Engineer: The target is a response regulator from a Verrucomicrobiota bacterium.

Target sequence: MKSESNQRTVGLMTEGERSLYILVVEDHPDTRRALEMFLQALGHELKLASDVKAALDLAAAGRRFDLLLSDLRLPDGNGWDLLRRLEESGRRPQQAIAISGWSSENDLAKSKGAGFRAHLIKPLAPETLIAALVEVTEAILSEERTEAVQDYTAEIDSSRRTDA

Starting minibinder: MNELVKLFKRLLKAALAFFIAILREYLDDGDGDFSDEEAEERFDRFLDFLENRFERYAERSDDPPELKELFEDTVEELEEEYEEALEEEEQ

All structures and outcomes here come from computation, not experiment.

The binder's Phe18, in helix 1, rests against target Ala34, Leu35, Phe38, Leu124, Pro126 and Leu129. How would binding shift with Phe18Leu?

Analyst: It would probably strengthen, so this variant becomes the reference. Leucine keeps target Ala34, Leu35, Phe38 and Pro126, while binder Leu4, Leu7 and Phe8 gain contacts near the target's N-terminus. A smaller hydrophobic side chain may let the helix settle more comfortably.

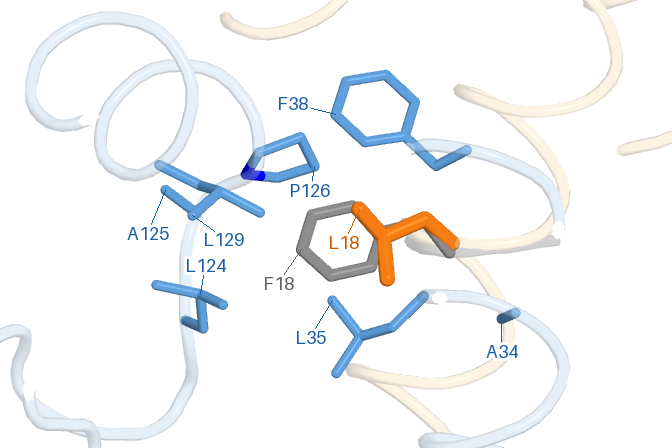
Phe18Leu, with the old side chain gray, the new one orange and target residues blue, including Leu35, Phe38 and Pro126. Here and below, any dashes link polar atoms that lie close in one sampled model; only those that persist from model to model count as bonds in the text.

Engineer: Binder Phe49, in helix 2, lies against target Glu127 and Ile130. Is Phe49Glu an upgrade?

Analyst: No, a predicted downgrade, and the binder can no longer be placed reliably. Glutamate presumably gives up nonpolar packing and brings a negative charge close to target Glu127.

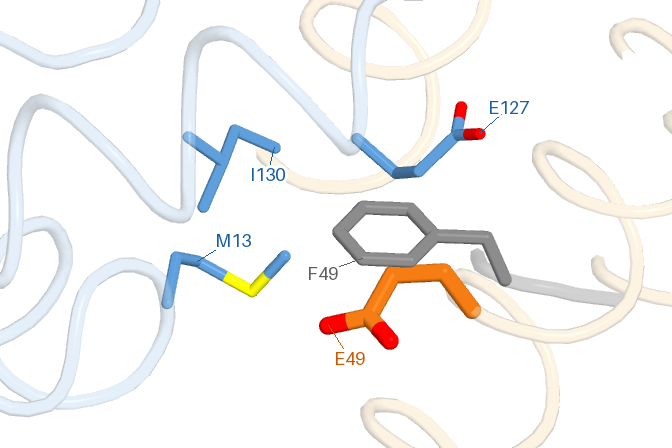
Phe49Glu beside target Met13, Glu127 and Ile130.

Engineer: Binder Ala21 grazes target Asp30, Thr31 and Ala34. Binder Arg53 touches target Met13 and Glu15, with a hydrogen bond to the former's backbone and a salt bridge to the latter. Does Ala21Asn + Arg53Met leave binding unchanged?

Analyst: Yes, it is predicted to be about the same, so the reference stays. Asn21 meets target Asp30 and Ala34, and Met53 touches Met13 without arginine's polar bonds. The binder shifts, losing the recently gained N-terminal contacts. The mutations could be individually neutral or could offset each other.

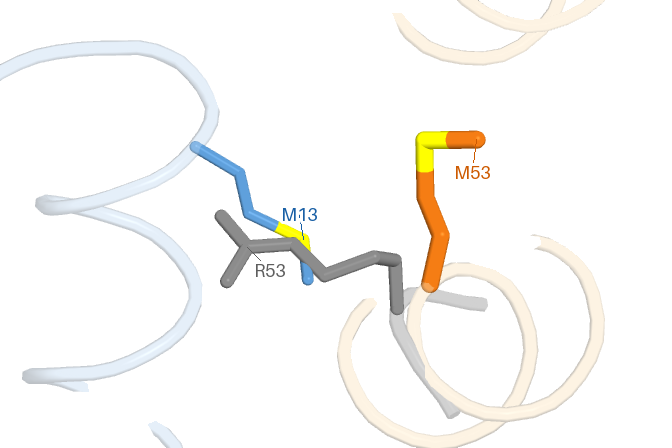
Arg53Met near target Met13, with the old binder laid onto the new pose.

Engineer: Binder Leu18 sits among target Ala34, Leu35, Phe38 and Pro126. What is the expected outcome of Leu18Val?

Analyst: Probably greatly diminished binding, with no dependable bound arrangement. Although leucine improves on phenylalanine, valine may be too short to fill this patch, and its beta-branched side chain is less suited to a helix.

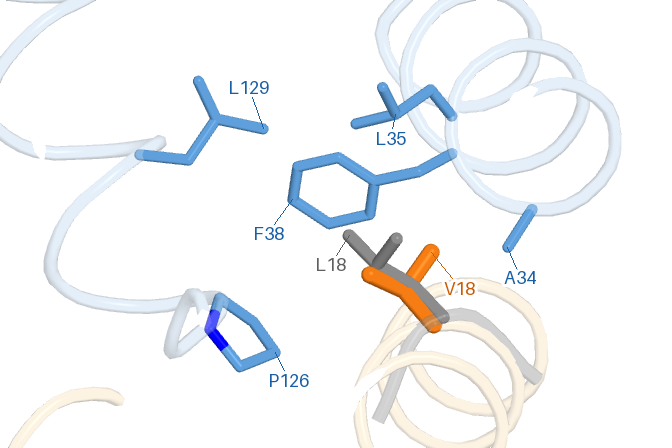
Leu18Val among target Ala34, Leu35, Phe38, Pro126 and Leu129.

Engineer: Binder Phe46, in helix 2, leans on target Pro126. How would binding respond to Phe46Tyr?

Analyst: It would likely weaken sharply, and the binder's placement becomes uncertain. Tyrosine adds only a hydroxyl, which may lack room or a hydrogen-bonding partner here.

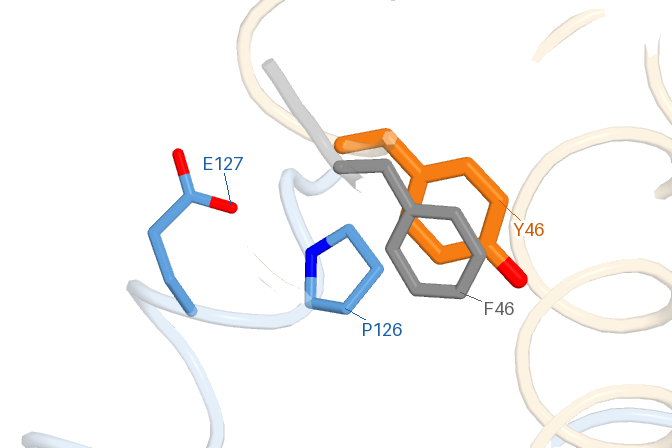
Phe46Tyr beside target Pro126 and Glu127.

Engineer: Binder Phe49 still covers target Glu127 and Ile130, and binder Arg53 bonds to Met13 and Glu15. Is Phe49Ile + Arg53Met an upgrade?

Analyst: No, a large predicted downgrade, with no trustworthy model of the contacts. Since Arg53Met is tolerated alongside Ala21Asn, suspicion falls on the loss of the ring at 49, though this pair doesn't isolate it.

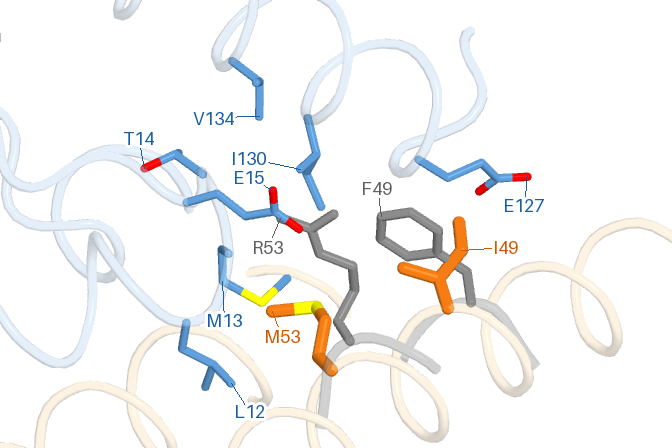
Phe49Ile + Arg53Met laid onto the earlier design's pose, near target Met13, Glu15, Glu127 and Ile130.

Engineer: Does Phe49Tyr, at that same binder position against target Glu127 and Ile130, leave binding unchanged?

Analyst: No, predicted binding goes down, and where the binder sits is unclear. An aromatic ring alone seems insufficient, perhaps because the added hydroxyl is costly to bury.

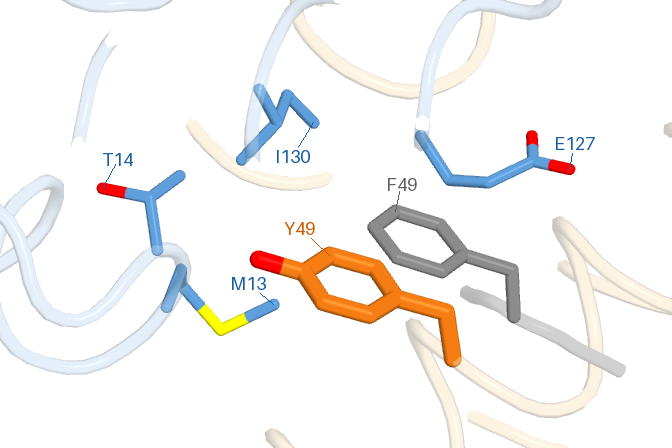
Phe49Tyr near target Met13, Thr14, Glu127 and Ile130.

Engineer: Binder Ile22, in helix 1, touches target Pro123, Leu124 and Pro126, while Asn52 in helix 2 has no lasting target contact. What should we expect from Ile22Ala + Asn52Glu?

Analyst: Probably much improved binding, and both mutations join the reference. Ala22 keeps only target Leu124, Glu52 has no consistent partner, and binder Arg42 gains a hydrogen bond to the backbone of target Pro123. Less bulk at 22 may let that target loop approach, but a contribution from Glu52 can't be excluded.

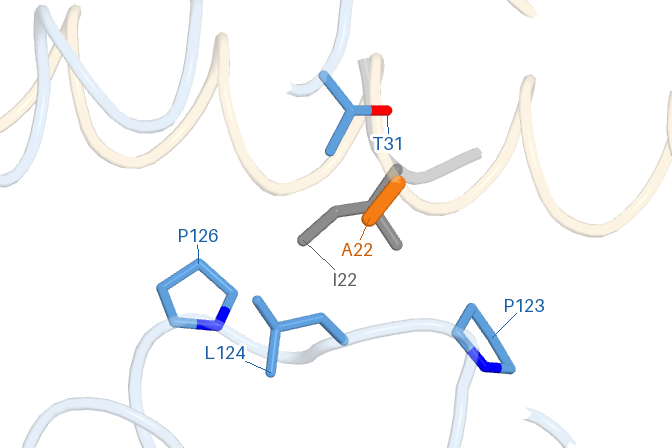
Ile22Ala near target Thr31, Pro123, Leu124 and Pro126.

Engineer: That Arg42, in binder helix 2, also rests against target Pro123. How would binding shift with Arg42Gln?

Analyst: It would likely weaken. Gln42 touches target Ala125 instead, and the backbone bond disappears. The binder moves, gaining N-terminal contacts but separating its Leu11, Ala15 and Leu18 from target Met13, Phe38 and Pro126, respectively. Arginine's reach seems to help anchor it.

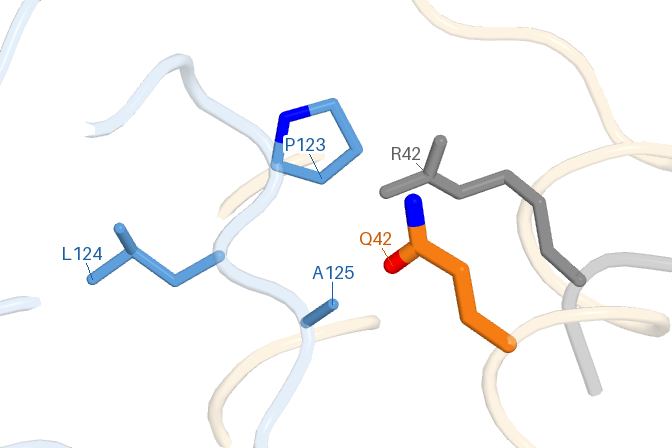
Arg42Gln beside target Pro123, Leu124 and Ala125.

Engineer: Binder Arg10, in helix 1, makes no persistent contact with the target. Is Arg10Lys an upgrade?

Analyst: No, more of a sidegrade in the predictions, and it isn't kept. Lysine doesn't engage the target either and preserves the charge, which may be why little changes.

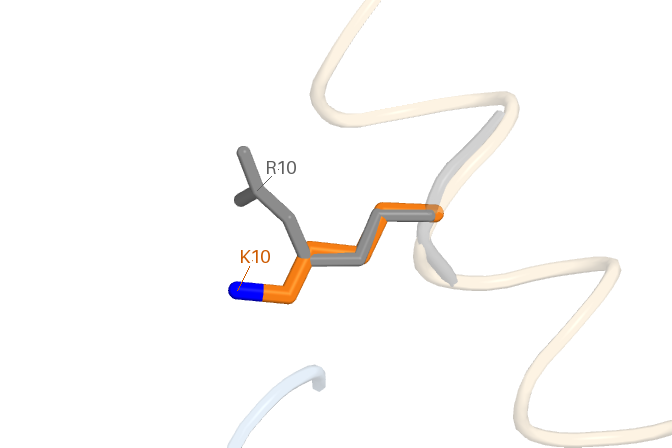
Arg10Lys, with no target residue close enough to draw.

Engineer: Binder Tyr26, in helix 1, touches target Lys122 and Pro123, and Tyr57, in helix 2, touches target Leu12. Does Tyr26Trp + Tyr57Phe leave binding unchanged?

Analyst: No, predicted binding goes up, making this the reference. Trp26 lies on target Pro123, and Phe57 reaches both Leu12 and Met13. Binder Leu7, Ala22 and Arg60 gain contacts, although Leu11 loses some. A broader ring on proline and a less polar ring near methionine could each help, but their effects aren't separable.

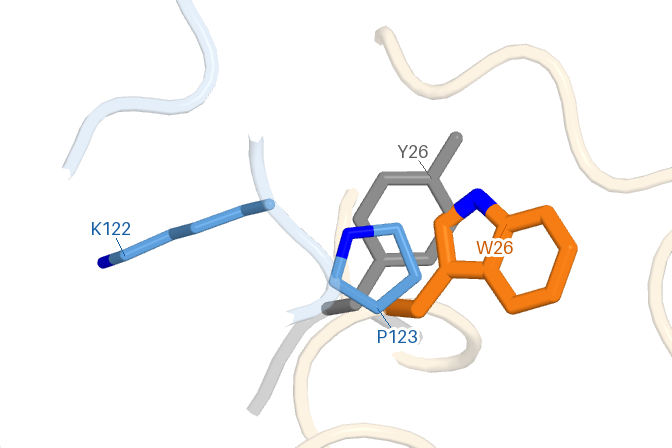
Tyr26Trp beside target Lys122 and Pro123.

Engineer: Binder Ala17, in helix 1, meets target Met37. What is the expected outcome of Ala17Ile?

Analyst: Probably diminished binding. Isoleucine adds target Ala34, and binder Leu11 and Trp26 regain contacts, but target Pro123 loses its packing with Ala22 and its hydrogen bond from Arg42. The extra bulk may tilt the binder away from that anchor.

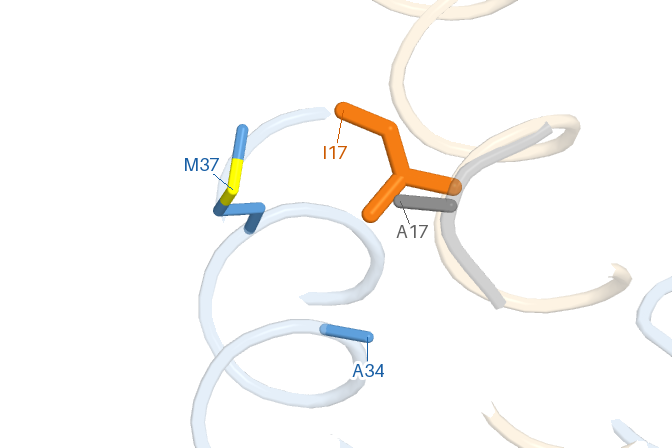
Ala17Ile beside target Ala34 and Met37.

Engineer: Binder Arg60, in helix 2, touches target Leu12, while Glu89, in helix 3, has no regular target partner. How would binding shift with Arg60Leu + Glu89Phe?

Analyst: It would probably not shift much, so the reference stands. Leu60 keeps the contact with target Leu12, suggesting that it needs no charge, and Phe89 adds no stable contact.

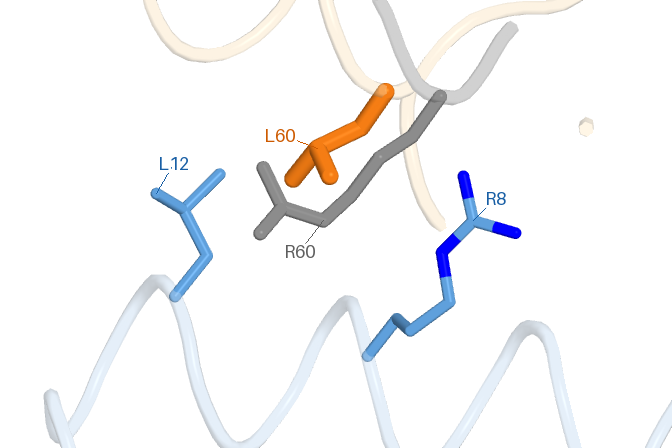
Arg60Leu near target Arg8 and Leu12.

Engineer: Phe34 sits in a binder loop, without a consistent target contact. Is Phe34Pro an upgrade?

Analyst: No, a large predicted downgrade. Proline doesn't engage the target either, yet packing around target Met13 rearranges and binder Arg42 loses its bond to Pro123. Direct contacts don't explain this, but proline may distort the loop leading into helix 2.

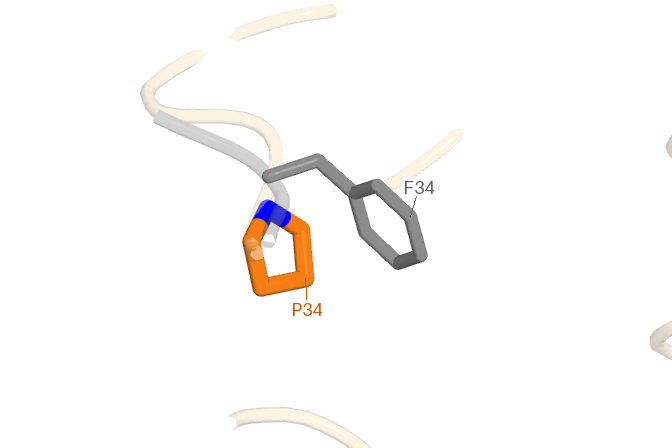
Phe34Pro, with no target residue near enough to show.

Engineer: Binder Arg53 now makes only its hydrogen bond to the backbone of target Met13. Does Arg53Val leave binding unchanged?

Analyst: No, binding is predicted to rise, and Val53 enters the reference. It nestles against target Met13, which binder Leu7 and Phe57 release, while binder Leu11 recovers target Phe38 and Leu42. Compact nonpolar packing may be worth more here than the hydrogen bond. The longer methionine appears only in paired mutations, so it offers no clean comparison.

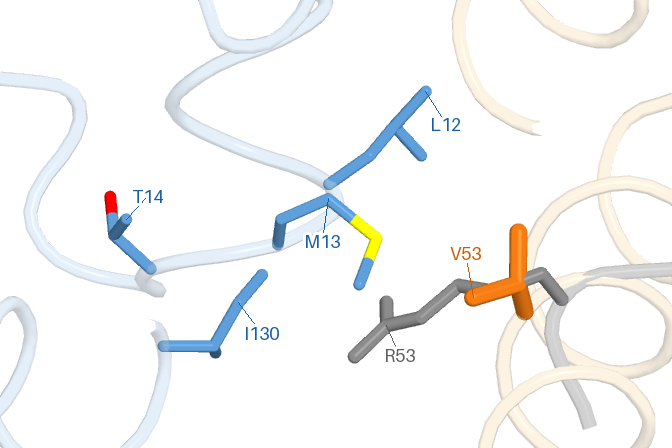
Arg53Val near target Leu12, Met13, Thr14 and Ile130.

Engineer: In this reference, binder Phe34 reaches target Pro123, and binder Phe49 remains on Glu127 and Ile130. What is the expected outcome of Phe34Leu + Phe49Met?

Analyst: Probably greatly diminished binding. Leu34 loses target Pro123, and Met49 keeps Glu127 but not Ile130. Both replacements are hydrophobic, so the rings' shape may matter, though either mutation could account for most of the loss.

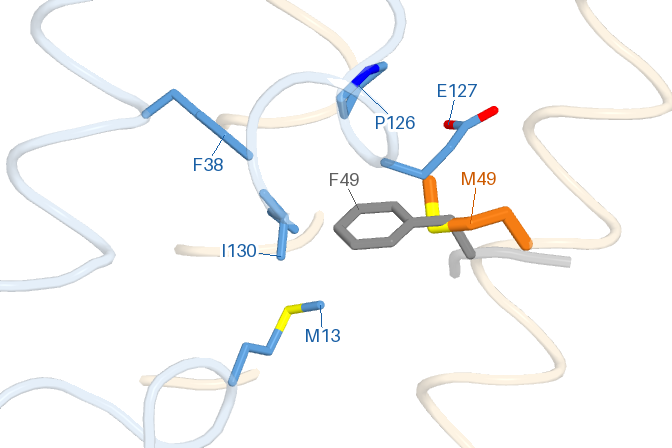
Phe49Met near target Met13, Phe38, Pro126, Glu127 and Ile130.

Engineer: Binder Ala21, in helix 1, now rests on target Asp30. How would binding shift with Ala21Val?

Analyst: It would likely weaken severely. Valine meets target Thr31 instead, binder Ala22 loses Leu124, and binder Glu25 leaves His28, while also moving away from the like-charged target Glu26. Asparagine is tolerated at 21 in an earlier pair, so branching close to the backbone may matter more than size.

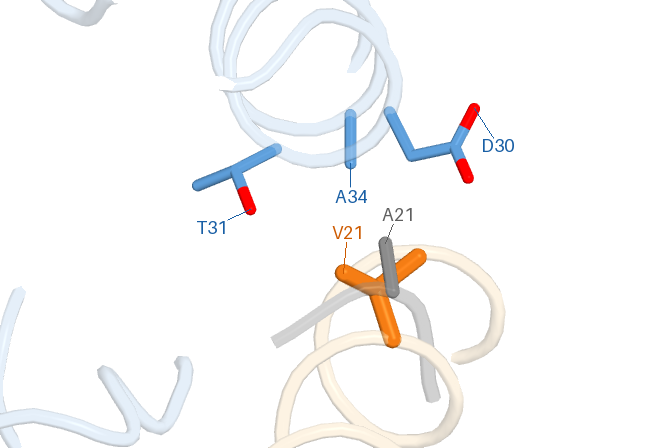
Ala21Val beside target Asp30, Thr31 and Ala34.

Engineer: Binder Leu11, in helix 1, contacts target Met13, Phe38 and Leu42. Is Leu11Ile an upgrade?

Analyst: No, a predicted sidegrade, so leucine stays. Isoleucine keeps target Met13 and trades Phe38 and Leu42 for Ala41. Binder Leu7 and Arg10 pick up target Thr9 and Ala41, respectively, which may compensate.

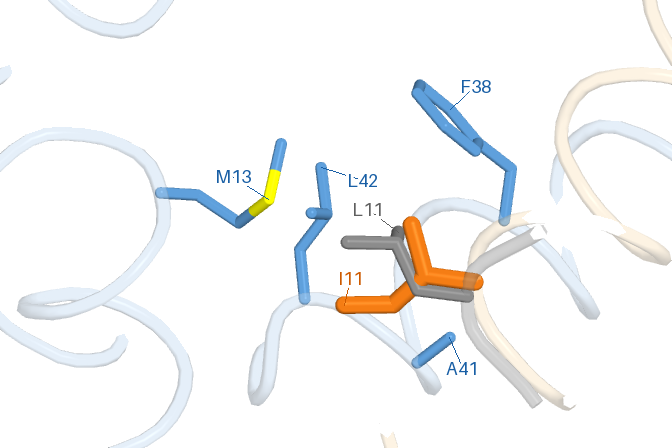
Leu11Ile among target Met13, Phe38, Ala41 and Leu42.

Engineer: Which design comes out best overall?

Analyst: The one carrying Phe18Leu + Ile22Ala + Tyr26Trp + Asn52Glu + Arg53Val + Tyr57Phe. It is predicted to bind far better than the starting design, with a confidently modelled interface.

Final sequence: MNELVKLFKRLLKAALALFIAALREWLDDGDGDFSDEEAEERFDRFLDFLEEVFERFAERSDDPPELKELFEDTVEELEEEYEEALEEEEQ

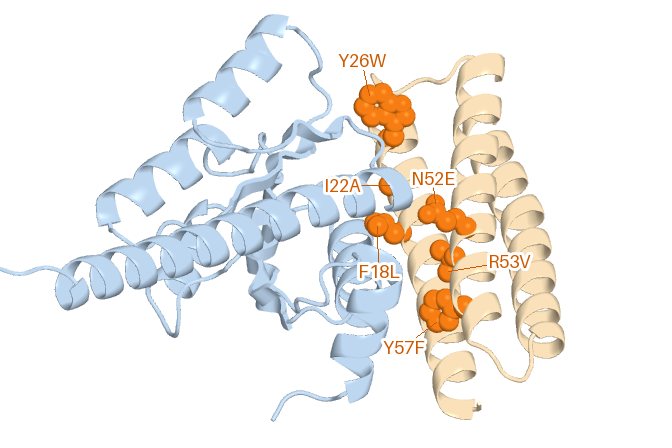
The whole final complex, with the target pale blue, the binder pale orange and side chains that differ from the start as orange spheres.

Engineer: What does this target want from a binder?

Analyst: The predictions favor a closely fitted hydrophobic face. Binder Leu11, Ala14, Ala15 and Leu18 gather around target Phe38, with leucine preferred at 18 over phenylalanine or valine. Binder Phe19 and Phe46 cover target Pro126, Phe49 covers Glu127 and Ile130, and a compact Val53 suits Met13.

Along the target loop from Lys122 to Leu124, they favor binder Arg42 for backbone hydrogen bonds and Phe34 for packing, along with a small Ala22 and a broad Trp26, each supported only as part of a pair. Binder Glu25 bonds to target Thr31 and Lys122 despite the nearby acidic Glu26 and Asp71, but no variant tests it.

On the binder, the predictions argue against hydroxyls on the rings at 46 and 49, glutamate at 49, beta-branched residues at 17, 18 and 21, glutamine at 42 and proline at 34. An added contact seems to help only when the rest of the interface can accommodate it.